Researcher: A tryptophan on a helix sits at the heart of this site on the archaeal UPF0147 protein EU519_00485.

The target sequence is: MDPETQKSIDQSKHLLKQISEDSSVPRNIRRAANEAIAVLENEADSPAARAQNAISMLDEPSQDPNCPNHARTKIWHVSSLLEPIRD

The starting nanobody is: DVQLVESGGGLVQPGGSLRLSCAASGRTSSIKVMGWFRQAPGKEREFIGAILWSRGWTGYAVSEKGRFTISRDNSKNTLYLQMNSLRPEDTAVYYCAAMVHPGDDTGENEYDYWGQGTLVTVSS

In silico complex, binder last:
């Protein structure tokens, strides 16, 4: 895997872990963060597939009215890191 | 560098509507998030909402009750704020802001560029 791509995935997992461990974030959003981490760790998929699957899991949670601003910003940061990843 | 110019402010009666625009120029390809803020005289700057530029995902301050809608036109590098059912309490200078370096945190200082503001006055 390209080193820049690995760095983006690693940084995305770091941000998502911060969300999943934040008790001020609603449970459904913390669950989505954990599921996105699992998708990014699935080595059976290409990096581009992992990236797009993770982004699609985060779409609805980031727009949830109960999503705190700090969690939404992290999710949007993750989208920005993952969007450029191509096969 | 990015330049932001707000427009569309003015005097409007209570219950009225107004659409604000924010034209972005310069290194606009670096923009990741754009947002709207407002500041009433003597008060702290207040977050209204934001949009993720690449995907169009929106989010609003918890205190908003659905009277404001954020949208964008990527071909014009322009952010919009549609304000409906305006009240005297909405009187403020409205600012557009752009985030080019998404942070690990949500602090207000995450926005790198700011417009000079457009005044909205809601009064009978």
């Amino acid at each position: 895997m390209d080193p820049e791509t690995q760095k983006s995935i690693d940084q995305s997992k770091h941000l998502l872990k911060q969300i999943s461990e934040d008790s001020s974030v609603p449970r459904n959003i913390r669950r989505a963060a954990n599921e996105a981490i699992a998708v990014l760790e699935n080595e059976a998929d290409s990096p581009a597939a992992r990236a797009q699957n993770a982004i699609s899991m985060l779409d609805e949670p980031s727009q949830d009215p109960n999503c705190p601003n700090h969690a939404r910003t992290k999710i949007w940061h993750v989208s920005s890191l993952l969007e450029p990843i191509r096969d | 560098d990015v330049q932001l110019v707000e427009s569309g402010g003015g005097l409007v009666q209570p219950g009225g509507s107004l659409r604000l625009s924010c034209a972005a120029s310069g290194r606009t390809s670096s923009i990741k998030v754009m947002g709207w803020f407002r500041q009433a005289p003597g008060k702290e700057r207040e977050f209204i909402g934001a949009i993720l530029w690449s995907r169009g995902w929106t989010g609003y301050a918890v205190s908003e009750k659905g009277r404001f809608t954020i949208s964008r036109d990527n071909s014009k590098n322009t952010l919009y704020l549609q304000m409906n059912s305006l009240r005297p309490e909405d009187t403020a200078v409205y600012y557009c802001a752009a985030m080019v370096h998404p942070g690990d945190d949500t602090g207000e200082n995450e926005y790198d560029y700011w417009g000079q503001g457009t005044l909205v006055t809601v009064s009978s």

How do they meet?

Modeller: Every structure and binding effect here is computed, with nothing measured. Numbering is sequential along each chain and follows no antibody scheme. The tryptophan is target Trp76, and binder Val33, Ala50, Leu52 and Trp57 pack against it. The binder's CDR3 loop lies along target Asn69, His70 and His77.

Researcher: The first candidate is p.Ala50Pro + p.Asp104Asn. Binder Ala50 rests on target Trp76, while Asp104 in CDR3 grazes target Gln11, Leu15, Gln18, Lys74 and His77. What happens?

Modeller: It ranks far worse than the start, with no reliable binding pose. Proline may distort the strand beside the tryptophan, but the two mutations cannot be judged separately.

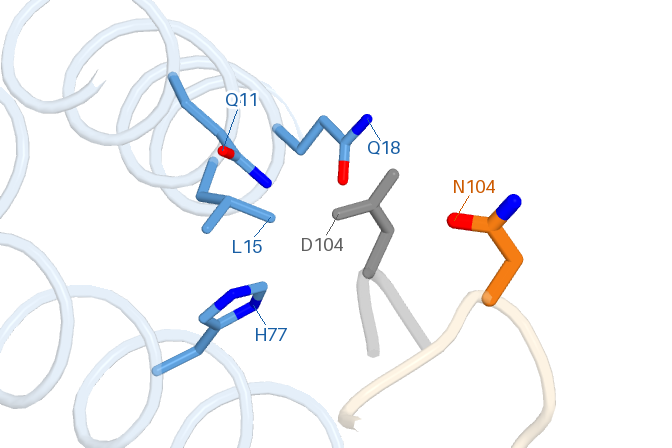
The p.Asp104Asn site on the earlier pose, with the old side chain gray, the new one orange, and target Gln11, Leu15, Gln18 and His77 blue. The close-ups each come from a single predicted structure, whose polar contacts are dashed; only those that persist from model to model count as bonds in the text.

Researcher: What about p.Gly59Glu? This CDR2 glycine lightly touches target Arg72 and Trp76.

Modeller: It is predicted to weaken binding, and the nanobody's placement becomes uncertain. Glutamate could in principle pair with arginine, but there may be too little room for it.

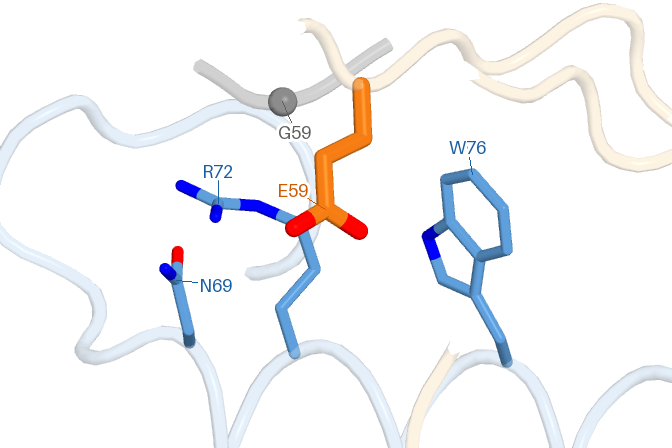
The p.Gly59Glu site with target Asn69, Arg72 and Trp76.

Researcher: And p.Leu52Val, shortening a CDR2 side chain that lies against target Trp76?

Modeller: That ranks far worse, and no dependable pose emerges. Valine is still hydrophobic, but probably cannot reach the ring as leucine does.

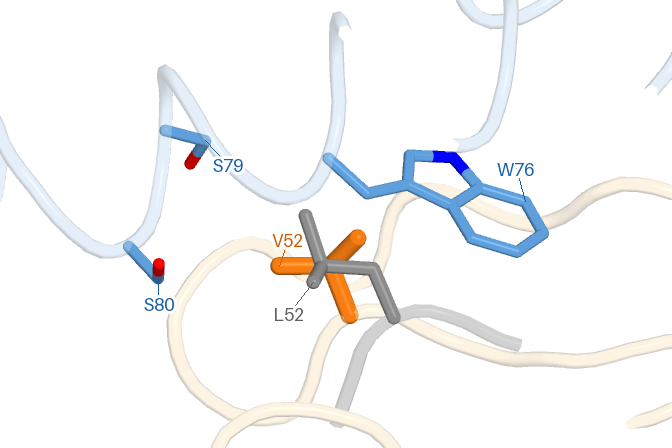
The p.Leu52Val site with target Trp76, Ser79 and Ser80.

Researcher: How does p.Ala50Ile + p.Asp104Gln fare, again replacing the alanine on target Trp76 and the loosely engaged aspartate?

Modeller: It ranks far worse, without a settled pose. Isoleucine may overfill a space suited to alanine, though the glutamine could also be responsible.

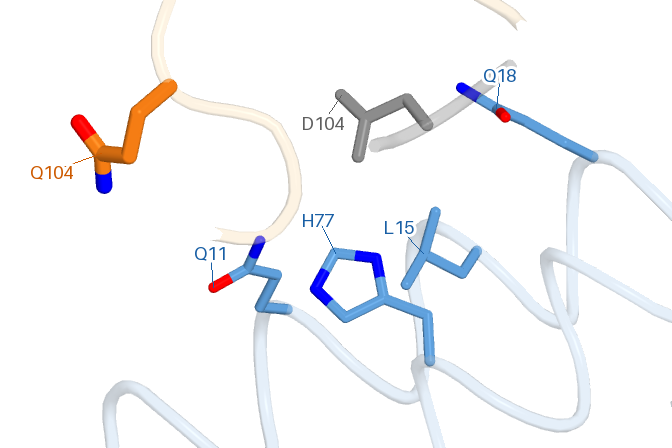
The p.Asp104Gln site on the earlier pose, with target Gln11, Leu15, Gln18 and His77.

Researcher: Binder Trp57 in CDR2 covers target Ile55, Leu58, Asp59, Ser62, Gln63, Trp76 and Ser79, and hydrogen bonds to that aspartate. What does p.Trp57Asn do?

Modeller: It is predicted to weaken binding greatly, leaving no trustworthy arrangement. A small amide presumably cannot replace the broad packing surface of an indole ring.

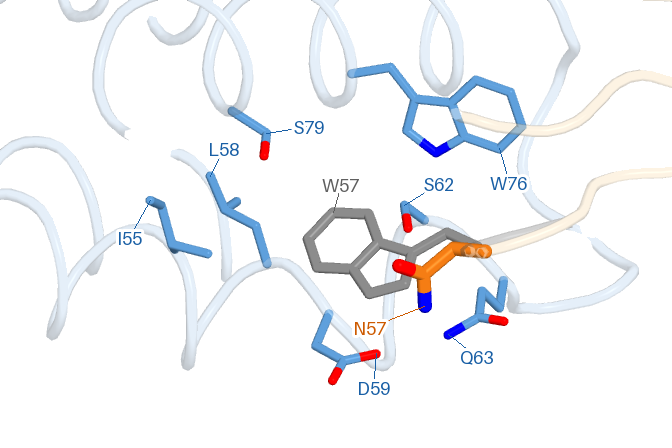
The p.Trp57Asn site on the earlier pose, with target residues including Ile55, Asp59, Gln63 and Trp76.

Researcher: And p.Ile51Asp, where the CDR2 isoleucine only brushes target Trp76?

Modeller: This ranks far worse, so the start remains the current lead. The pose is unresolved, and so faint a contact explains little. Isoleucine may support the nanobody's own core, where a charge would be costly.

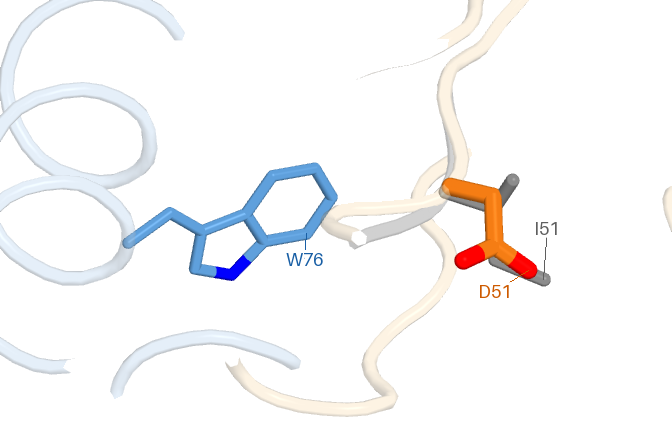
The p.Ile51Asp site on the earlier pose, with target Trp76.

Researcher: Next is p.Thr58Val + p.Thr106Leu. Binder Thr58 makes a backbone hydrogen bond to target Gln63, and Thr106 in CDR3 sits against target Asn69 and His70.

Modeller: The pair ranks better and becomes the current lead. Binder Val58 only skims the target, while Leu106 meets target Asn69, Thr73 and Trp76. Binder Asp104 gains a backbone hydrogen bond to target Thr73. Added nonpolar cover for the tryptophan may help, but this candidate isolates neither mutation.

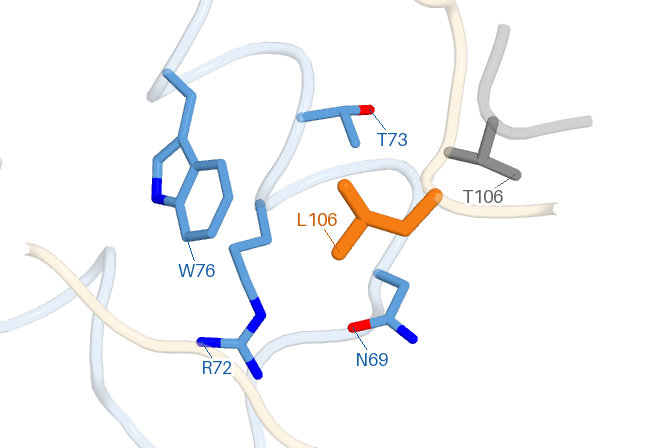
The p.Thr106Leu site on the new pose, with target Asn69, Arg72, Thr73 and Trp76.

Researcher: On that lead, what does p.Ile51Phe do at the isoleucine bordering target Trp76?

Modeller: It ranks worse. Phenylalanine touches the tryptophan just as faintly, although binder Val58 gains a backbone bond to target Gln63. These contacts don't explain the loss; the ring may fit the nanobody's interior poorly.

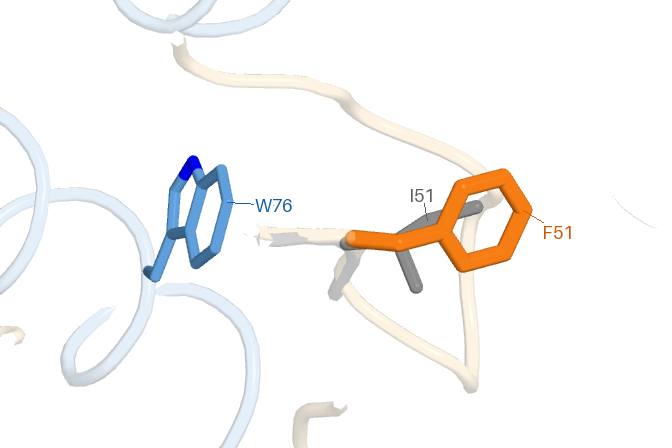
The p.Ile51Phe site with target Trp76.

Researcher: Binder Arg55 in CDR2 leans on target Ile55 and forms a salt bridge with target Glu83. How about p.Arg55Tyr?

Modeller: Predicted binding weakens. Tyrosine lies against target Ile55, Ser79 and Glu83, but that packing apparently cannot repay the lost charge pairing.

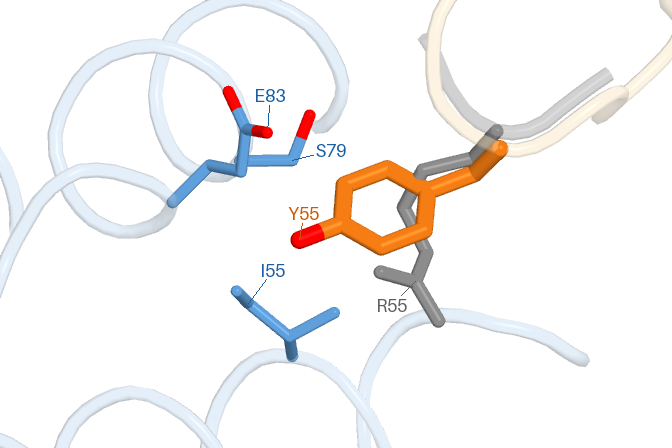
The p.Arg55Tyr site with target Ile55, Ser79 and Glu83.

Researcher: What of p.Pro102Ile, at the CDR3 proline resting on target His77?

Modeller: It ranks better and joins the current lead. Isoleucine keeps that contact and adds target Thr73 and Trp76, so it probably covers the helix face more fully.

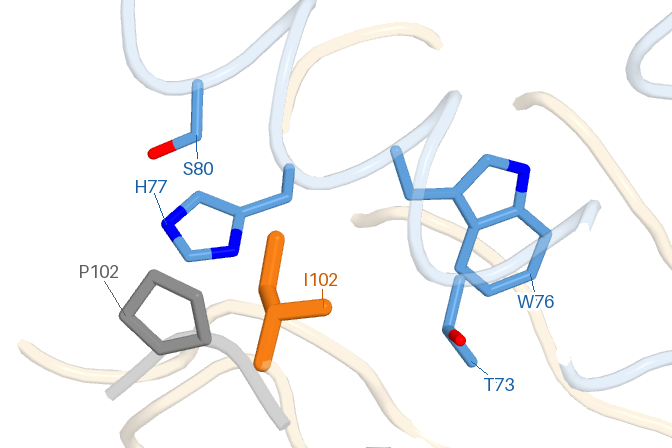
The p.Pro102Ile site with target Thr73, Trp76, His77 and Ser80.

Researcher: And p.Leu106Glu, replacing the leucine against target Asn69, Thr73 and Trp76?

Modeller: That candidate ranks worse. Glutamate contacts target His70 instead. Binder Ile102 gains a backbone bond to target His77, but binder Asp104 loses its bond to target Thr73. Giving up the leucine's packing seems costly in this setting.

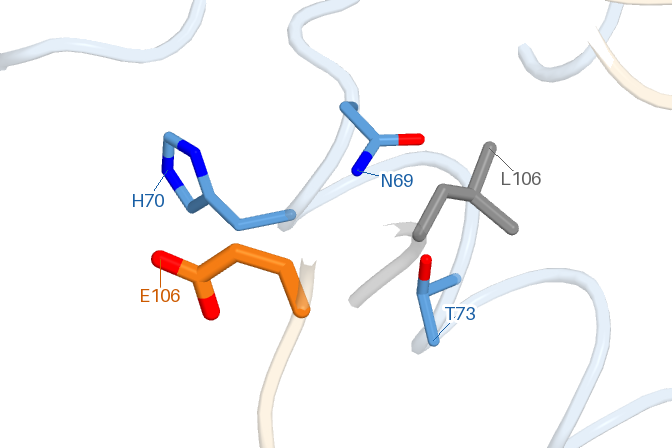
The p.Leu106Glu site on the new pose, with target Asn69, His70 and Thr73.

Researcher: Binder Asp105 makes glancing contact with target Asn69 and Thr73. What follows from p.Asp105Gly?

Modeller: The ranking hardly moves, and the lead keeps aspartate. Glycine just grazes target Thr73, suggesting that the side chain adds little here.

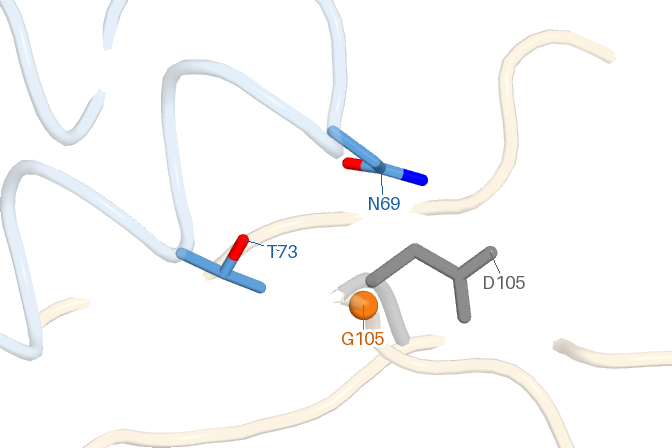
The p.Asp105Gly site with target Asn69 and Thr73.

Researcher: How does p.Ile102Phe compare, given the isoleucine's contacts with target Thr73, Trp76 and His77?

Modeller: It is predicted to strengthen binding and is carried forward. Phenylalanine lies against target Trp76, His77 and Ser80, plausibly suiting the two aromatic neighbours. The backbone bond to target Thr73 passes from binder Asp104 to Gly103, and binder Asp105 settles against target Asn69 and His70. Meanwhile, binder Trp57 loses its hydrogen bond to target Asp59, and binder Leu106 its packing on target Thr73.

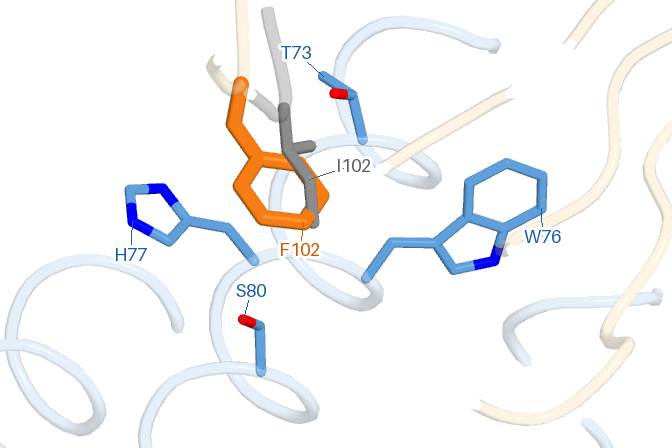
The p.Ile102Phe site with target Thr73, Trp76, His77 and Ser80.

Researcher: What does p.Leu106Glu do in this lead, where the leucine touches target Asn69 and Trp76?

Modeller: Here it ranks about the same, and leucine stays. Glutamate scarcely reaches target His70. Binder Phe47, Tyr60 and Phe102 gain contacts with target Asn69, Arg72 and Thr73 respectively, while others lapse, including binder Gly103's backbone bond. With phenylalanine on the tryptophan, the leucine may matter less.

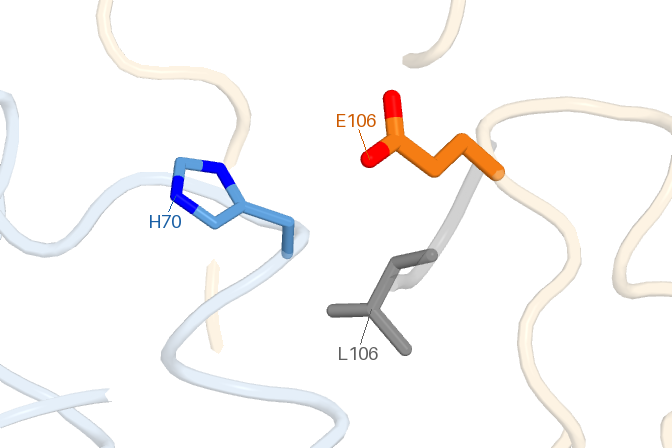
The p.Leu106Glu site on the new pose, with target His70.

Researcher: And p.Arg55Thr, at the arginine spanning target Ile55 and Glu83?

Modeller: It ranks worse. Threonine merely brushes target Ser79, and binder Gly103 loses its bond to target Thr73. As with tyrosine, the missing salt bridge is the likely cost.

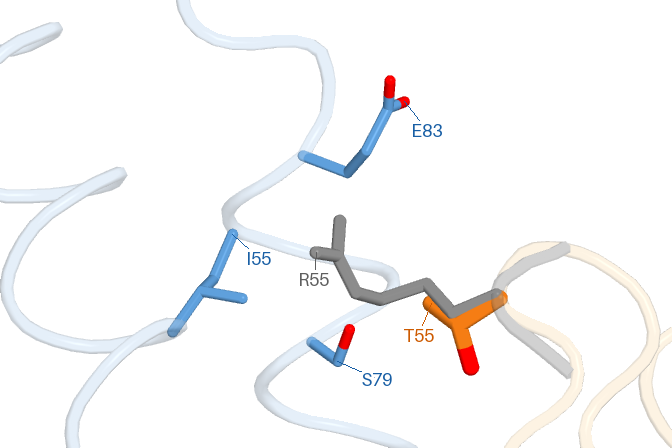
The p.Arg55Thr site with target Ile55, Ser79 and Glu83.

Researcher: Consider p.Asp104Tyr + p.Asp105Leu. Binder Asp104 now skims target His70 and Thr73, while binder Asp105 rests on target Asn69 and His70.

Modeller: Together they are predicted to weaken binding greatly. Tyrosine takes over target Asn69 and His70, and leucine meets target Arg72, Thr73 and Trp76, with a backbone bond to the threonine. Binder Trp57 regains its hydrogen bond, but binder Val58 and Gly103 lose theirs, and Leu106 leaves the target tryptophan. The bulkier pair may displace the loop, though neither mutation can be singled out.

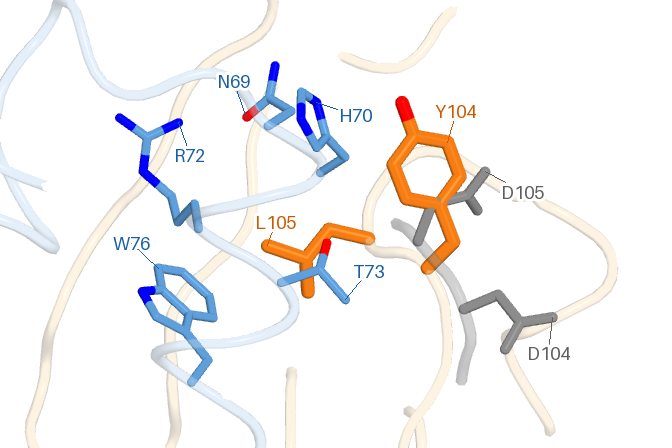
The p.Asp104Tyr + p.Asp105Leu sites on the new pose, with target Asn69, His70, Arg72, Thr73 and Trp76.

Researcher: In the current lead, binder Val58 has a backbone hydrogen bond to target Gln63. What about p.Val58Thr?

Modeller: Predicted binding is essentially unchanged, so valine stays. Threonine makes the same bond, which needs neither side chain. This hints that p.Thr106Leu drove the earlier paired gain, although the background differs.

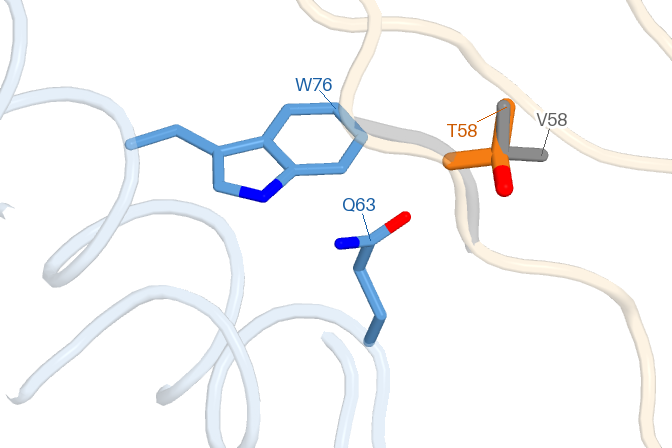
The p.Val58Thr site with target Gln63 and Trp76.

Researcher: Which candidate ranks best overall?

Modeller: The one carrying p.Thr58Val + p.Pro102Phe + p.Thr106Leu, which ranks far better than the start and has a confidently predicted interface.

Its sequence is: DVQLVESGGGLVQPGGSLRLSCAASGRTSSIKVMGWFRQAPGKEREFIGAILWSRGWVGYAVSEKGRFTISRDNSKNTLYLQMNSLRPEDTAVYYCAAMVHFGDDLGENEYDYWGQGTLVTVSS

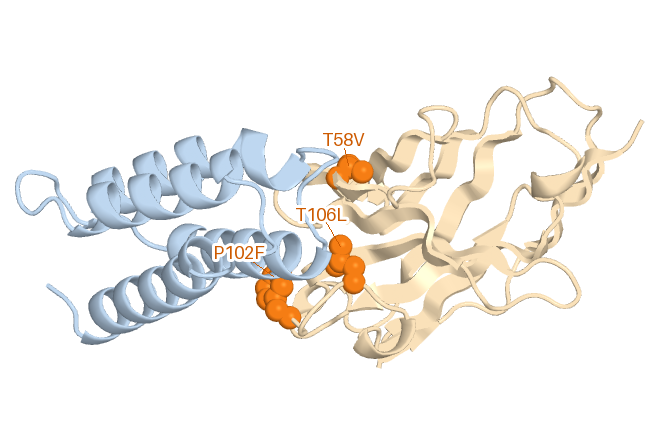
The whole final complex, with the target pale blue, the binder pale orange and side chains that differ from the start as orange spheres.

Researcher: So what does this target want from a binder?

Modeller: The predictions favor a nonpolar enclosure for target Trp76, built from binder Val33, Ala50, Leu52, the broad ring of Trp57 and a large hydrophobic residue at 102, where phenylalanine ranks best of those tried. They also favor binder Arg55 opposite target Glu83. Leucine suits binder position 106, though it seems less important alongside Phe102, and position 58 accepts valine or threonine.

On the binder, they argue against shrinking Leu52 or Trp57, removing the charge at 55, putting glutamate at 59, or exchanging Ile51 for a charged or aromatic residue. The paired replacements at 50 and 104, and the bulky pair at 104 and 105, are also best avoided.